Biochemist: The target is the thiamine biosynthesis protein ThiS from Saprospira grandis: MLQDSHTYAIKEPPKLLSSMPNAIQIFLNGQAMSCPQNYSLFQLLQQLKKENEGGLALALNQEVIPKALWANTFLKNQDQVLLITATQGG

The starting binder is an antibody Fv, numbered sequentially along each chain: VH: EVQLVESGGGLVQPGGSLRLSCAASGFTDNNPWMHWVRQSPGKGLEWVARISRNNEYIRYADSVKGRFTISADTSKNTAYLQMNSLRAEDTAIYYCSRNANQFPLVLAYWGQGTLVTVSS VL: DIQMTQSPILLSASVGDRVTITCRASQDIEFFLAWYQQRTNGSPRLLIYSASNLASGVPSRFSGSRSGTDFTLTISSLQPEDIADYYCQQGLSFPWTFGAGTKVEIK

Co-folded model of the target and the binder:
Amino acid sequence: MLQDSHTYAIKEPPKLLSSMPNAIQIFLNGQAMSCPQNYSLFQLLQQLKKENEGGLALALNQEVIPKALWANTFLKNQDQVLLITATQGG
Amino acid sequence: EVQLVESGGGLVQPGGSLRLSCAASGFTDNNPWMHWVRQSPGKGLEWVARISRNNEYIRYADSVKGRFTISADTSKNTAYLQMNSLRAEDTAIYYCSRNANQFPLVLAYWGQGTLVTVSS
Amino acid sequence: DIQMTQSPILLSASVGDRVTITCRASQDIEFFLAWYQQRTNGSPRLLIYSASNLASGVPSRFSGSRSGTDFTLTISSLQPEDIADYYCQQGLSFPWTFGAGTKVEIK
């Protein structure tokens, strides 16, 4: 039997893998966030509750993505997403 | 203080080669998008090339494709422009530029420029 | 490629005048338009991004506006330090392209 009482076998508990399997990290306006693997830009907007907001543009890795492509543009680990509005005010 | 410093410009004959460097300092973010923009007498400004972090995303102007190569060395915070098969029309001041996180899709910071002259 | 047609090429005005520079895109570029200032022997400096947003440190006498594919840079009261060349730039798609520039001078 194992008897190594001087070694800490401290295992970090599994993160919420059951709620976000295969999660990736992206950057939204410079801030890191987790999202599911294969998430689309449209799904990201739905999560942010901005899918119906007018005057909105998205750029992925410094390239503007037309609205018609949002549902078919998928995020990868370390992607940089810019959510851009025509006005700065809210 | 943030700073971009270009170097490597000079006089070169047509068909020759030159390598430009752009050293970045003082920036706190780790994901720079670096651009080269040139300005020739009488022609104004022309975007030349862009490179993402880790060299994954590269774009060139049609006028330089196949002749110029952009690269970056993140360990030195330096971007490079290798210019081969140089032509008289490549004569210009070459600026490096980069984004800022708060200024989407613009050339927020500019170096002082380095002059490239292509002449016999 | 998206062409940016800038006018006037040369603008002479007096200190205190309201001056307007226009830029027209050859196709819809949405709000992805920037304005730059370049003083003699200087590098370009960002003035306006996203058509109408003032960059950090730029005096409030500068403003930008958009009507369709027509974009305007306005200096509400021209100052001597505003003597420079001004360029518009579209950032919608690569290759990014610039207008030919407007030289502003004091008469």

How does it sit?

Structural biologist: Every structure and binding effect here is computed, not measured. Heavy-chain Trp33 and Tyr57 rest against the target loop carrying Asn61 and Gln62, while heavy-chain Arg50 and Arg59 form salt bridges with target Glu63. Heavy-chain Asn31 meets target Gln80. Heavy-chain Pro104 and Leu105, with light-chain Phe31, Phe32 and Leu92, cover a hydrophobic patch comprising the target's Ala57, Val64, Leu82 and Ile84.

Biochemist: What does light-chain Tyr49→His do?

Structural biologist: It is predicted to be neutral, so the starting design stays the parent, the running best on which mutants are built. Neither ring at this framework position makes lasting contact with the target.

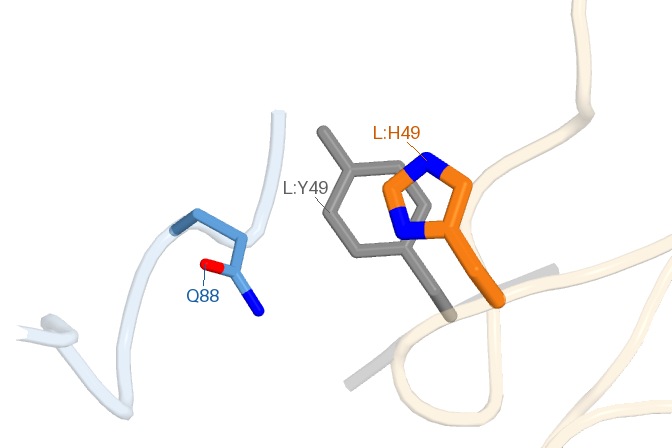
Light-chain Tyr49→His near target Gln88, with the old side chain gray, the new one orange and target residues blue. Here and below, any dashes link polar atoms that lie close in one sampled model; some don't hold up in repeat predictions, and the text doesn't count them.

Biochemist: And heavy-chain Asn101→Val, in CDR-H3?

Structural biologist: That is predicted to improve binding, and the mutant becomes the parent. Asparagine had no stable contact, and valine only grazes target Asn29. The pose shifts: heavy-chain Pro32 and Trp33 meet target Gln80, and heavy-chain His35 hydrogen-bonds to target Gln62, although heavy-chain Arg50 loses its salt bridge. The benefit may come from this reseating.

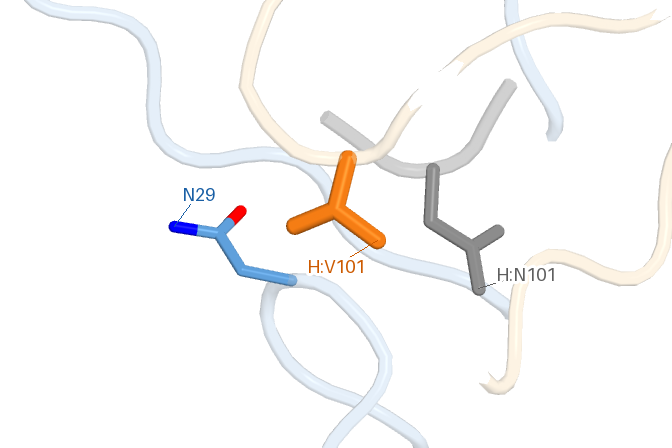
Heavy-chain Asn101→Val beside target Asn29.

Biochemist: How about light-chain Ser50→Thr, in CDR-L2?

Structural biologist: Predicted binding is essentially unchanged, and the parent stays. Neither small hydroxyl side chain engages the target consistently.

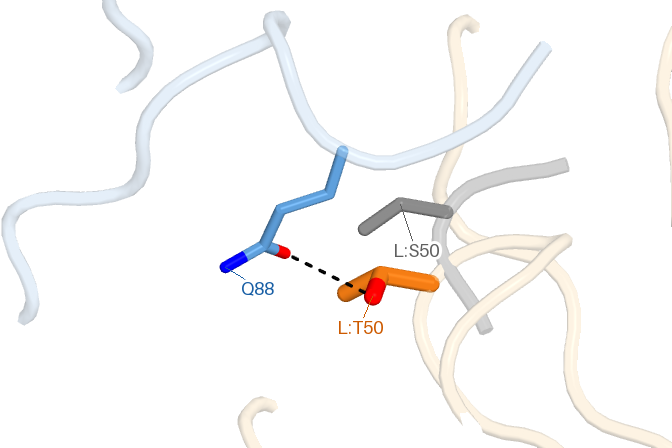
Light-chain Ser50→Thr with target Gln88.

Biochemist: What about heavy-chain Trp33→Phe, in CDR-H1?

Structural biologist: The modelled interaction gets stronger, so this edit is carried forward. Phenylalanine lies against the same target residues as tryptophan: Asn61, Gln62 and Gln80. The smaller ring seems to let the antibody settle differently. Heavy-chain Asn31 gains a backbone hydrogen bond to target Gln80, and heavy-chain Arg50 recovers its salt bridge, though a few other contacts go.

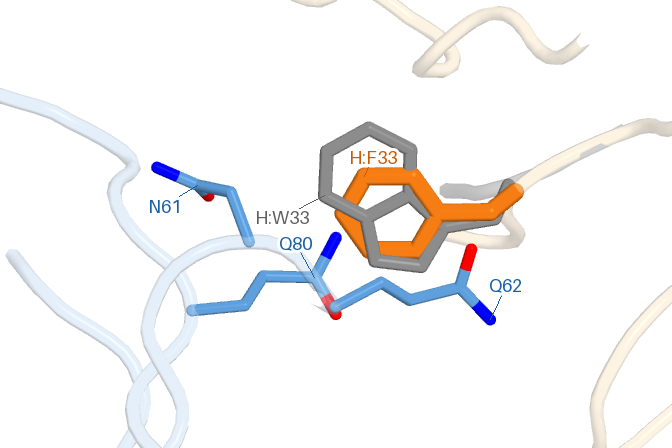
Heavy-chain Trp33→Phe with target Asn61, Gln62 and Gln80, the old binder overlaid on the new pose.

Biochemist: Suppose heavy-chain His35→Asp and Phe103→Leu come together?

Structural biologist: The pair is predicted to be strongly deleterious and is dropped. In the parent, His35 in CDR-H1 hydrogen-bonds to target Gln62, while Phe103 in CDR-H3 has no regular partner. The mutant cannot be placed reliably on the target, so its contacts are unknown, and neither edit can be singled out.

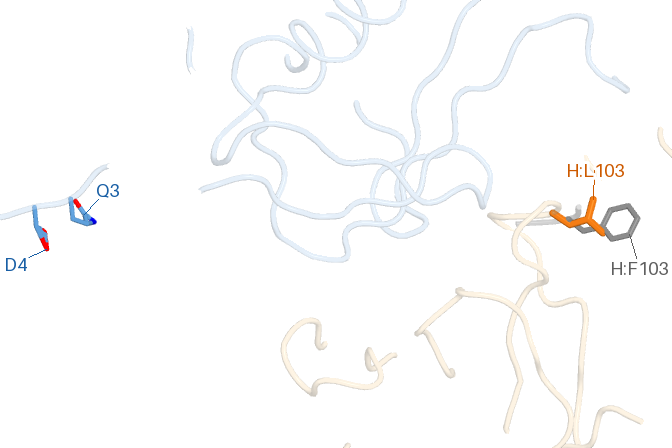
Heavy-chain Phe103→Leu with target Gln3 and Asp4.

Biochemist: What happens with light-chain Leu92→Ile, in CDR-L3?

Structural biologist: It is predicted to impair binding, so the parent stands. Both isomers touch target Val64, but the pose moves and heavy-chain Asn31 loses its hold on target Gln80. Branching nearer the backbone may be awkward in these surroundings.

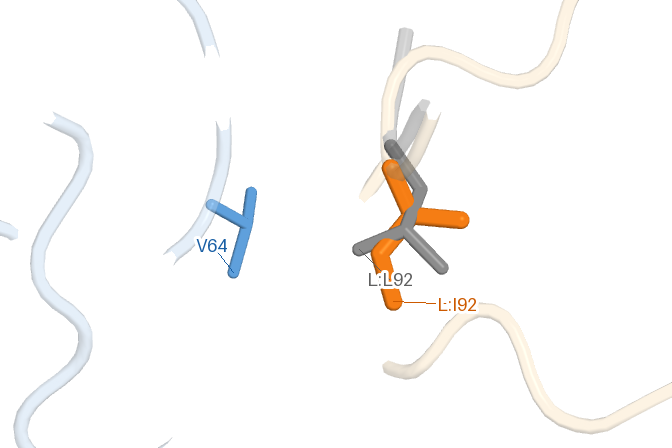
Light-chain Leu92→Ile against target Val64.

Biochemist: And heavy-chain Leu105→Tyr with light-chain Trp96→Tyr?

Structural biologist: The modelled interaction gets much weaker, and neither is kept. Leu105, in CDR-H3, nestled against target Ala59, Gln62 and Leu82; its replacement lies on target Val64 and Ile84 instead. In CDR-L3, Tyr96 loses the tryptophan's contact with target Gln62. The antibody shifts, and its heavy-chain Asn31 and Phe33 leave target Gln80. Either edit, or both, could be responsible.

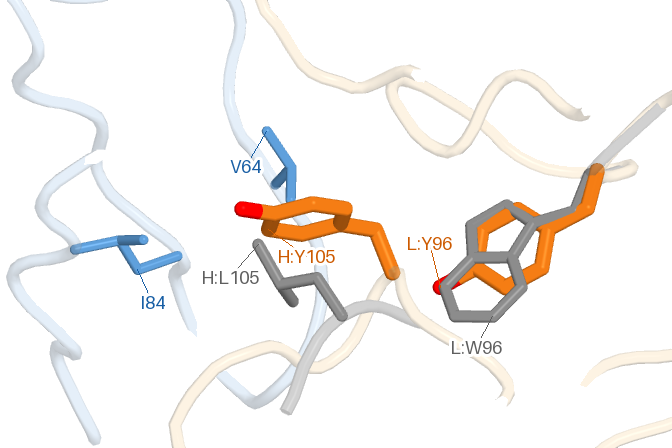
Heavy-chain Leu105→Tyr and light-chain Trp96→Tyr with target Val64 and Ile84, the old binder overlaid on the new pose.

Biochemist: How does heavy-chain Pro104→Ile fare, in CDR-H3?

Structural biologist: It is computed to be highly unfavorable and is discarded. Proline sat against target Leu82, with its backbone hydrogen-bonded to target Gln62. Isoleucine loses that bond and only brushes Leu82 in an altered pose. Proline's ring restrains the backbone, which may matter more here than hydrophobic bulk.

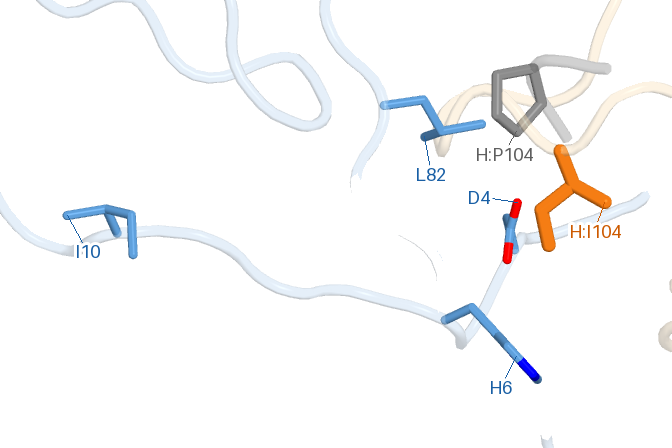
Heavy-chain Pro104→Ile with target Asp4, His6, Ile10 and Leu82.

Biochemist: What of light-chain Ser50→Gly?

Structural biologist: The modelled interaction weakens, so serine stays. Neither residue has a persistent target contact, leaving the result unexplained by the interface. Glycine might loosen CDR-L2, which would fit threonine being tolerated.

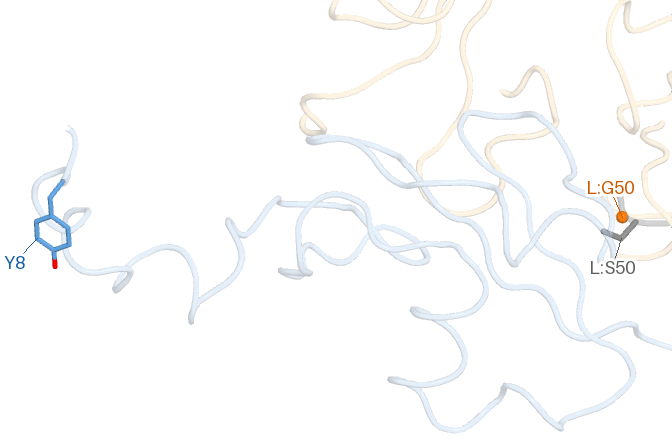
Light-chain Ser50→Gly with target Tyr8.

Biochemist: And heavy-chain Pro104→Asp?

Structural biologist: This is predicted to impair binding, though less than isoleucine, and proline remains. Aspartate also hardly reaches target Leu82 and loses the bond to target Gln62. With both replacements, heavy-chain Asn31 gives up its backbone bond to target Gln80. Since charged and hydrophobic residues both suffer, loop shape is the likelier explanation.

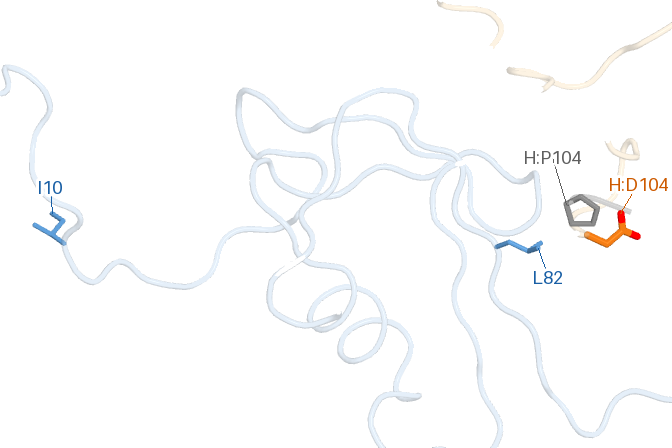
Heavy-chain Pro104→Asp with target Ile10 and Leu82.

Biochemist: What does heavy-chain Arg50→Gln do, in CDR-H2?

Structural biologist: It is predicted to be neutral, leaving the parent in place. Arginine paired with target Glu63 and hydrogen-bonded to the backbone of target Asn61; glutamine merely skims target Gln62. In the shifted pose, heavy-chain Val101 settles on target Asn29 and Gly30, and heavy-chain Pro104 on target Ile84, perhaps offsetting the lost polar contacts.

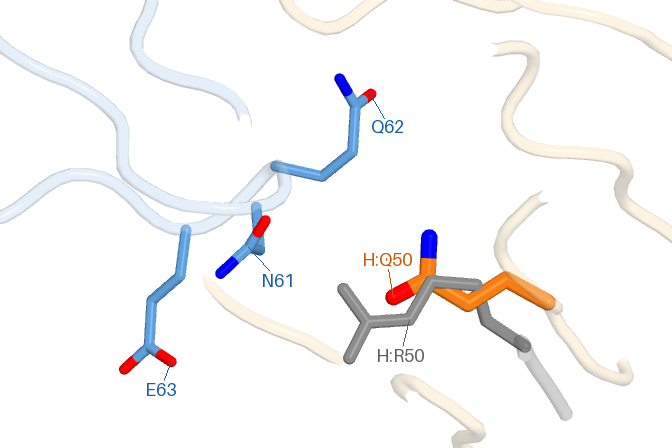
Heavy-chain Arg50→Gln with target Asn61, Gln62 and Glu63.

Biochemist: How about heavy-chain Asn31→Gln, in CDR-H1?

Structural biologist: That edit is computed to be unfavorable and is not kept. Asparagine lay against target Gln80 and bonded to it through the backbone. Glutamine has the same amide, one carbon farther out, yet finds no lasting contact, suggesting that length matters.

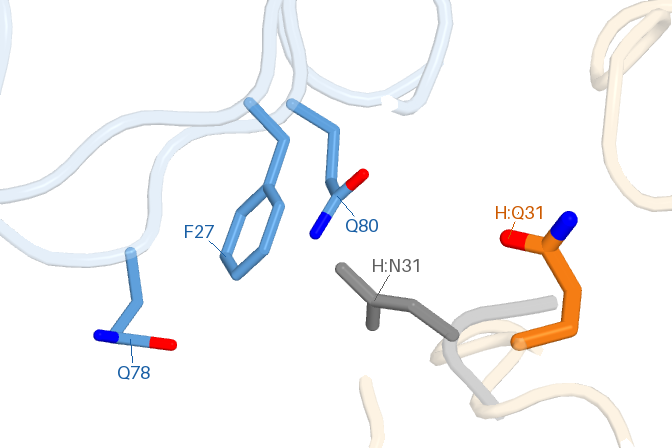
Heavy-chain Asn31→Gln with target Phe27, Gln78 and Gln80.

Biochemist: And heavy-chain Asn31→Leu?

Structural biologist: It too is predicted to be deleterious, so asparagine stays. Leucine touches target Gln80 and Leu82, but the backbone bond disappears, and as the pose moves heavy-chain Tyr57 loses its hydrogen bond to target Asn61. A short, polar side chain may best position this backbone.

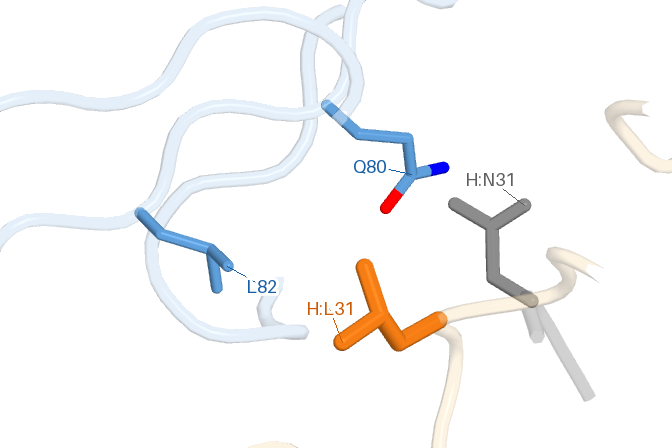
Heavy-chain Asn31→Leu with target Gln80 and Leu82, the old binder overlaid on the new pose.

Biochemist: What if heavy-chain Phe103→Gly is paired with light-chain Ser50→Ile?

Structural biologist: Together they are predicted to impair binding, and the parent is retained. Ile50 reaches target Ile84, which serine did not, while position 103 stays free of stable contacts. The pose changes, costing the backbone bonds from heavy-chain Asn31 and Pro104 to target Gln80 and Gln62, respectively. The two edits' effects cannot be separated.

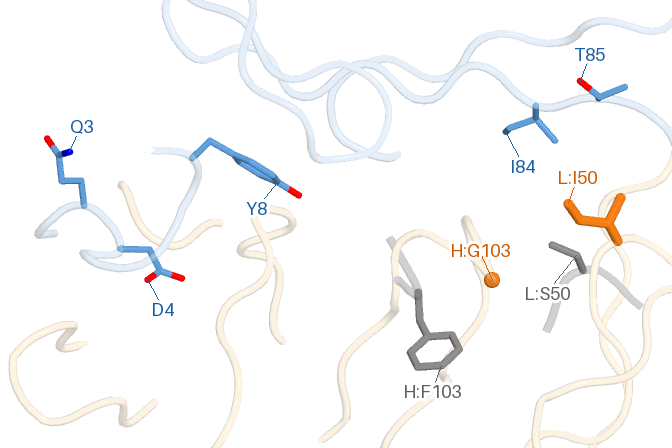
Light-chain Ser50→Ile and heavy-chain Phe103→Gly with target Gln3, Asp4, Tyr8, Ile84 and Thr85.

Biochemist: And light-chain Phe32→Ile, in CDR-L1, together with light-chain Leu92→Ile?

Structural biologist: The combination is predicted to be beneficial and becomes the parent. Phe32 covered target Val64 and Ile84, whereas Ile32 just grazes target Ala57; position 92 still meets Val64. The antibody reseats, bringing heavy-chain Val101 onto target Asn29 and Gly30. Heavy-chain Pro104 trades target Leu82 and Gln62 for Ile84. Leu92→Ile alone was computed to be unfavorable on the same parent, so Phe32→Ile makes the difference, perhaps by freeing room, though it may need its partner.

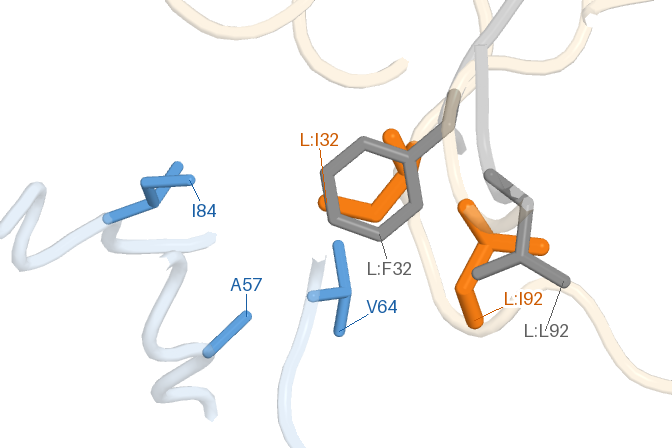
Light-chain Phe32→Ile and Leu92→Ile with target Ala57, Val64 and Ile84.

Biochemist: What about light-chain Asn53→Arg, in CDR-L2?

Structural biologist: The modelled interaction is about as strong as before, so the parent stays. Asparagine skimmed target Ala86, Thr87 and Gln88. Arginine hydrogen-bonds to the backbone and side chain of target Thr85 and rests on Thr87. Such bonds at the rim may do little more than replace bonds to water.

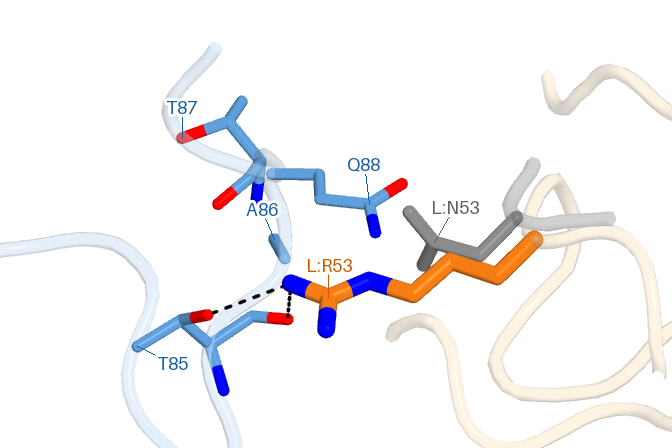
Light-chain Asn53→Arg with target Thr85, Ala86, Thr87 and Gln88.

Biochemist: Which design comes out best overall?

Structural biologist: The one with heavy-chain Trp33→Phe and Asn101→Val plus light-chain Phe32→Ile and Leu92→Ile. It is predicted to bind much better than the start, with a confidently modelled interface.

Its sequences are: VH: EVQLVESGGGLVQPGGSLRLSCAASGFTDNNPFMHWVRQSPGKGLEWVARISRNNEYIRYADSVKGRFTISADTSKNTAYLQMNSLRAEDTAIYYCSRNAVQFPLVLAYWGQGTLVTVSS VL: DIQMTQSPILLSASVGDRVTITCRASQDIEFILAWYQQRTNGSPRLLIYSASNLASGVPSRFSGSRSGTDFTLTISSLQPEDIADYYCQQGISFPWTFGAGTKVEIK

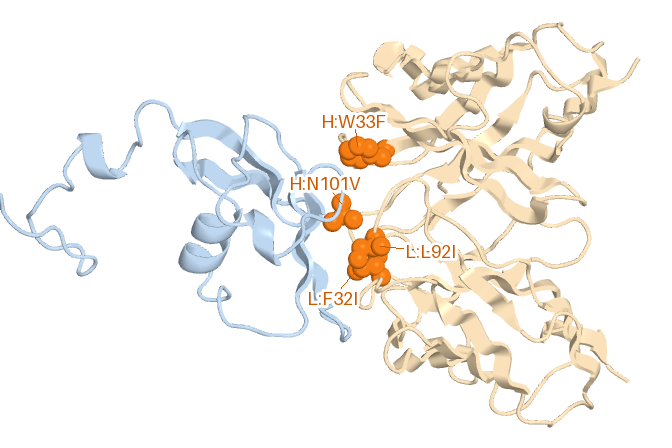
The whole final complex, with the target pale blue, the binder pale orange and side chains that differ from the start as orange spheres.

Biochemist: So what does this target want from a binder?

Structural biologist: The predictions favor hydrophobic cover for the target's strands around Ala57, Ala59, Val64 and Ile84, supplied by heavy-chain Pro104 and Leu105 and light-chain Phe31 and Ile92. They prefer moderate size nearby: phenylalanine at heavy-chain 33, valine at heavy-chain 101, and isoleucine at light-chain 32 when paired with Ile92.

Polar partners complete the modelled interface. Heavy-chain Asn31 holds target Gln80, heavy-chain Tyr57 bonds to target Asn61 and Lys76, and heavy-chain Glu56 pairs with that lysine. Heavy-chain Arg50 and Arg59 meet target Glu63, although glutamine is tolerated at 50.

The predictions argue against replacing heavy-chain Pro104 or Asn31, glycine at light-chain 50, and light-chain Leu92→Ile alone. The largest computed losses also include the paired edits involving heavy-chain His35 or Leu105, both next to target Gln62, though individual blame is unresolved. An extra contact is no guarantee of better predicted binding; how the whole antibody sits appears to matter more.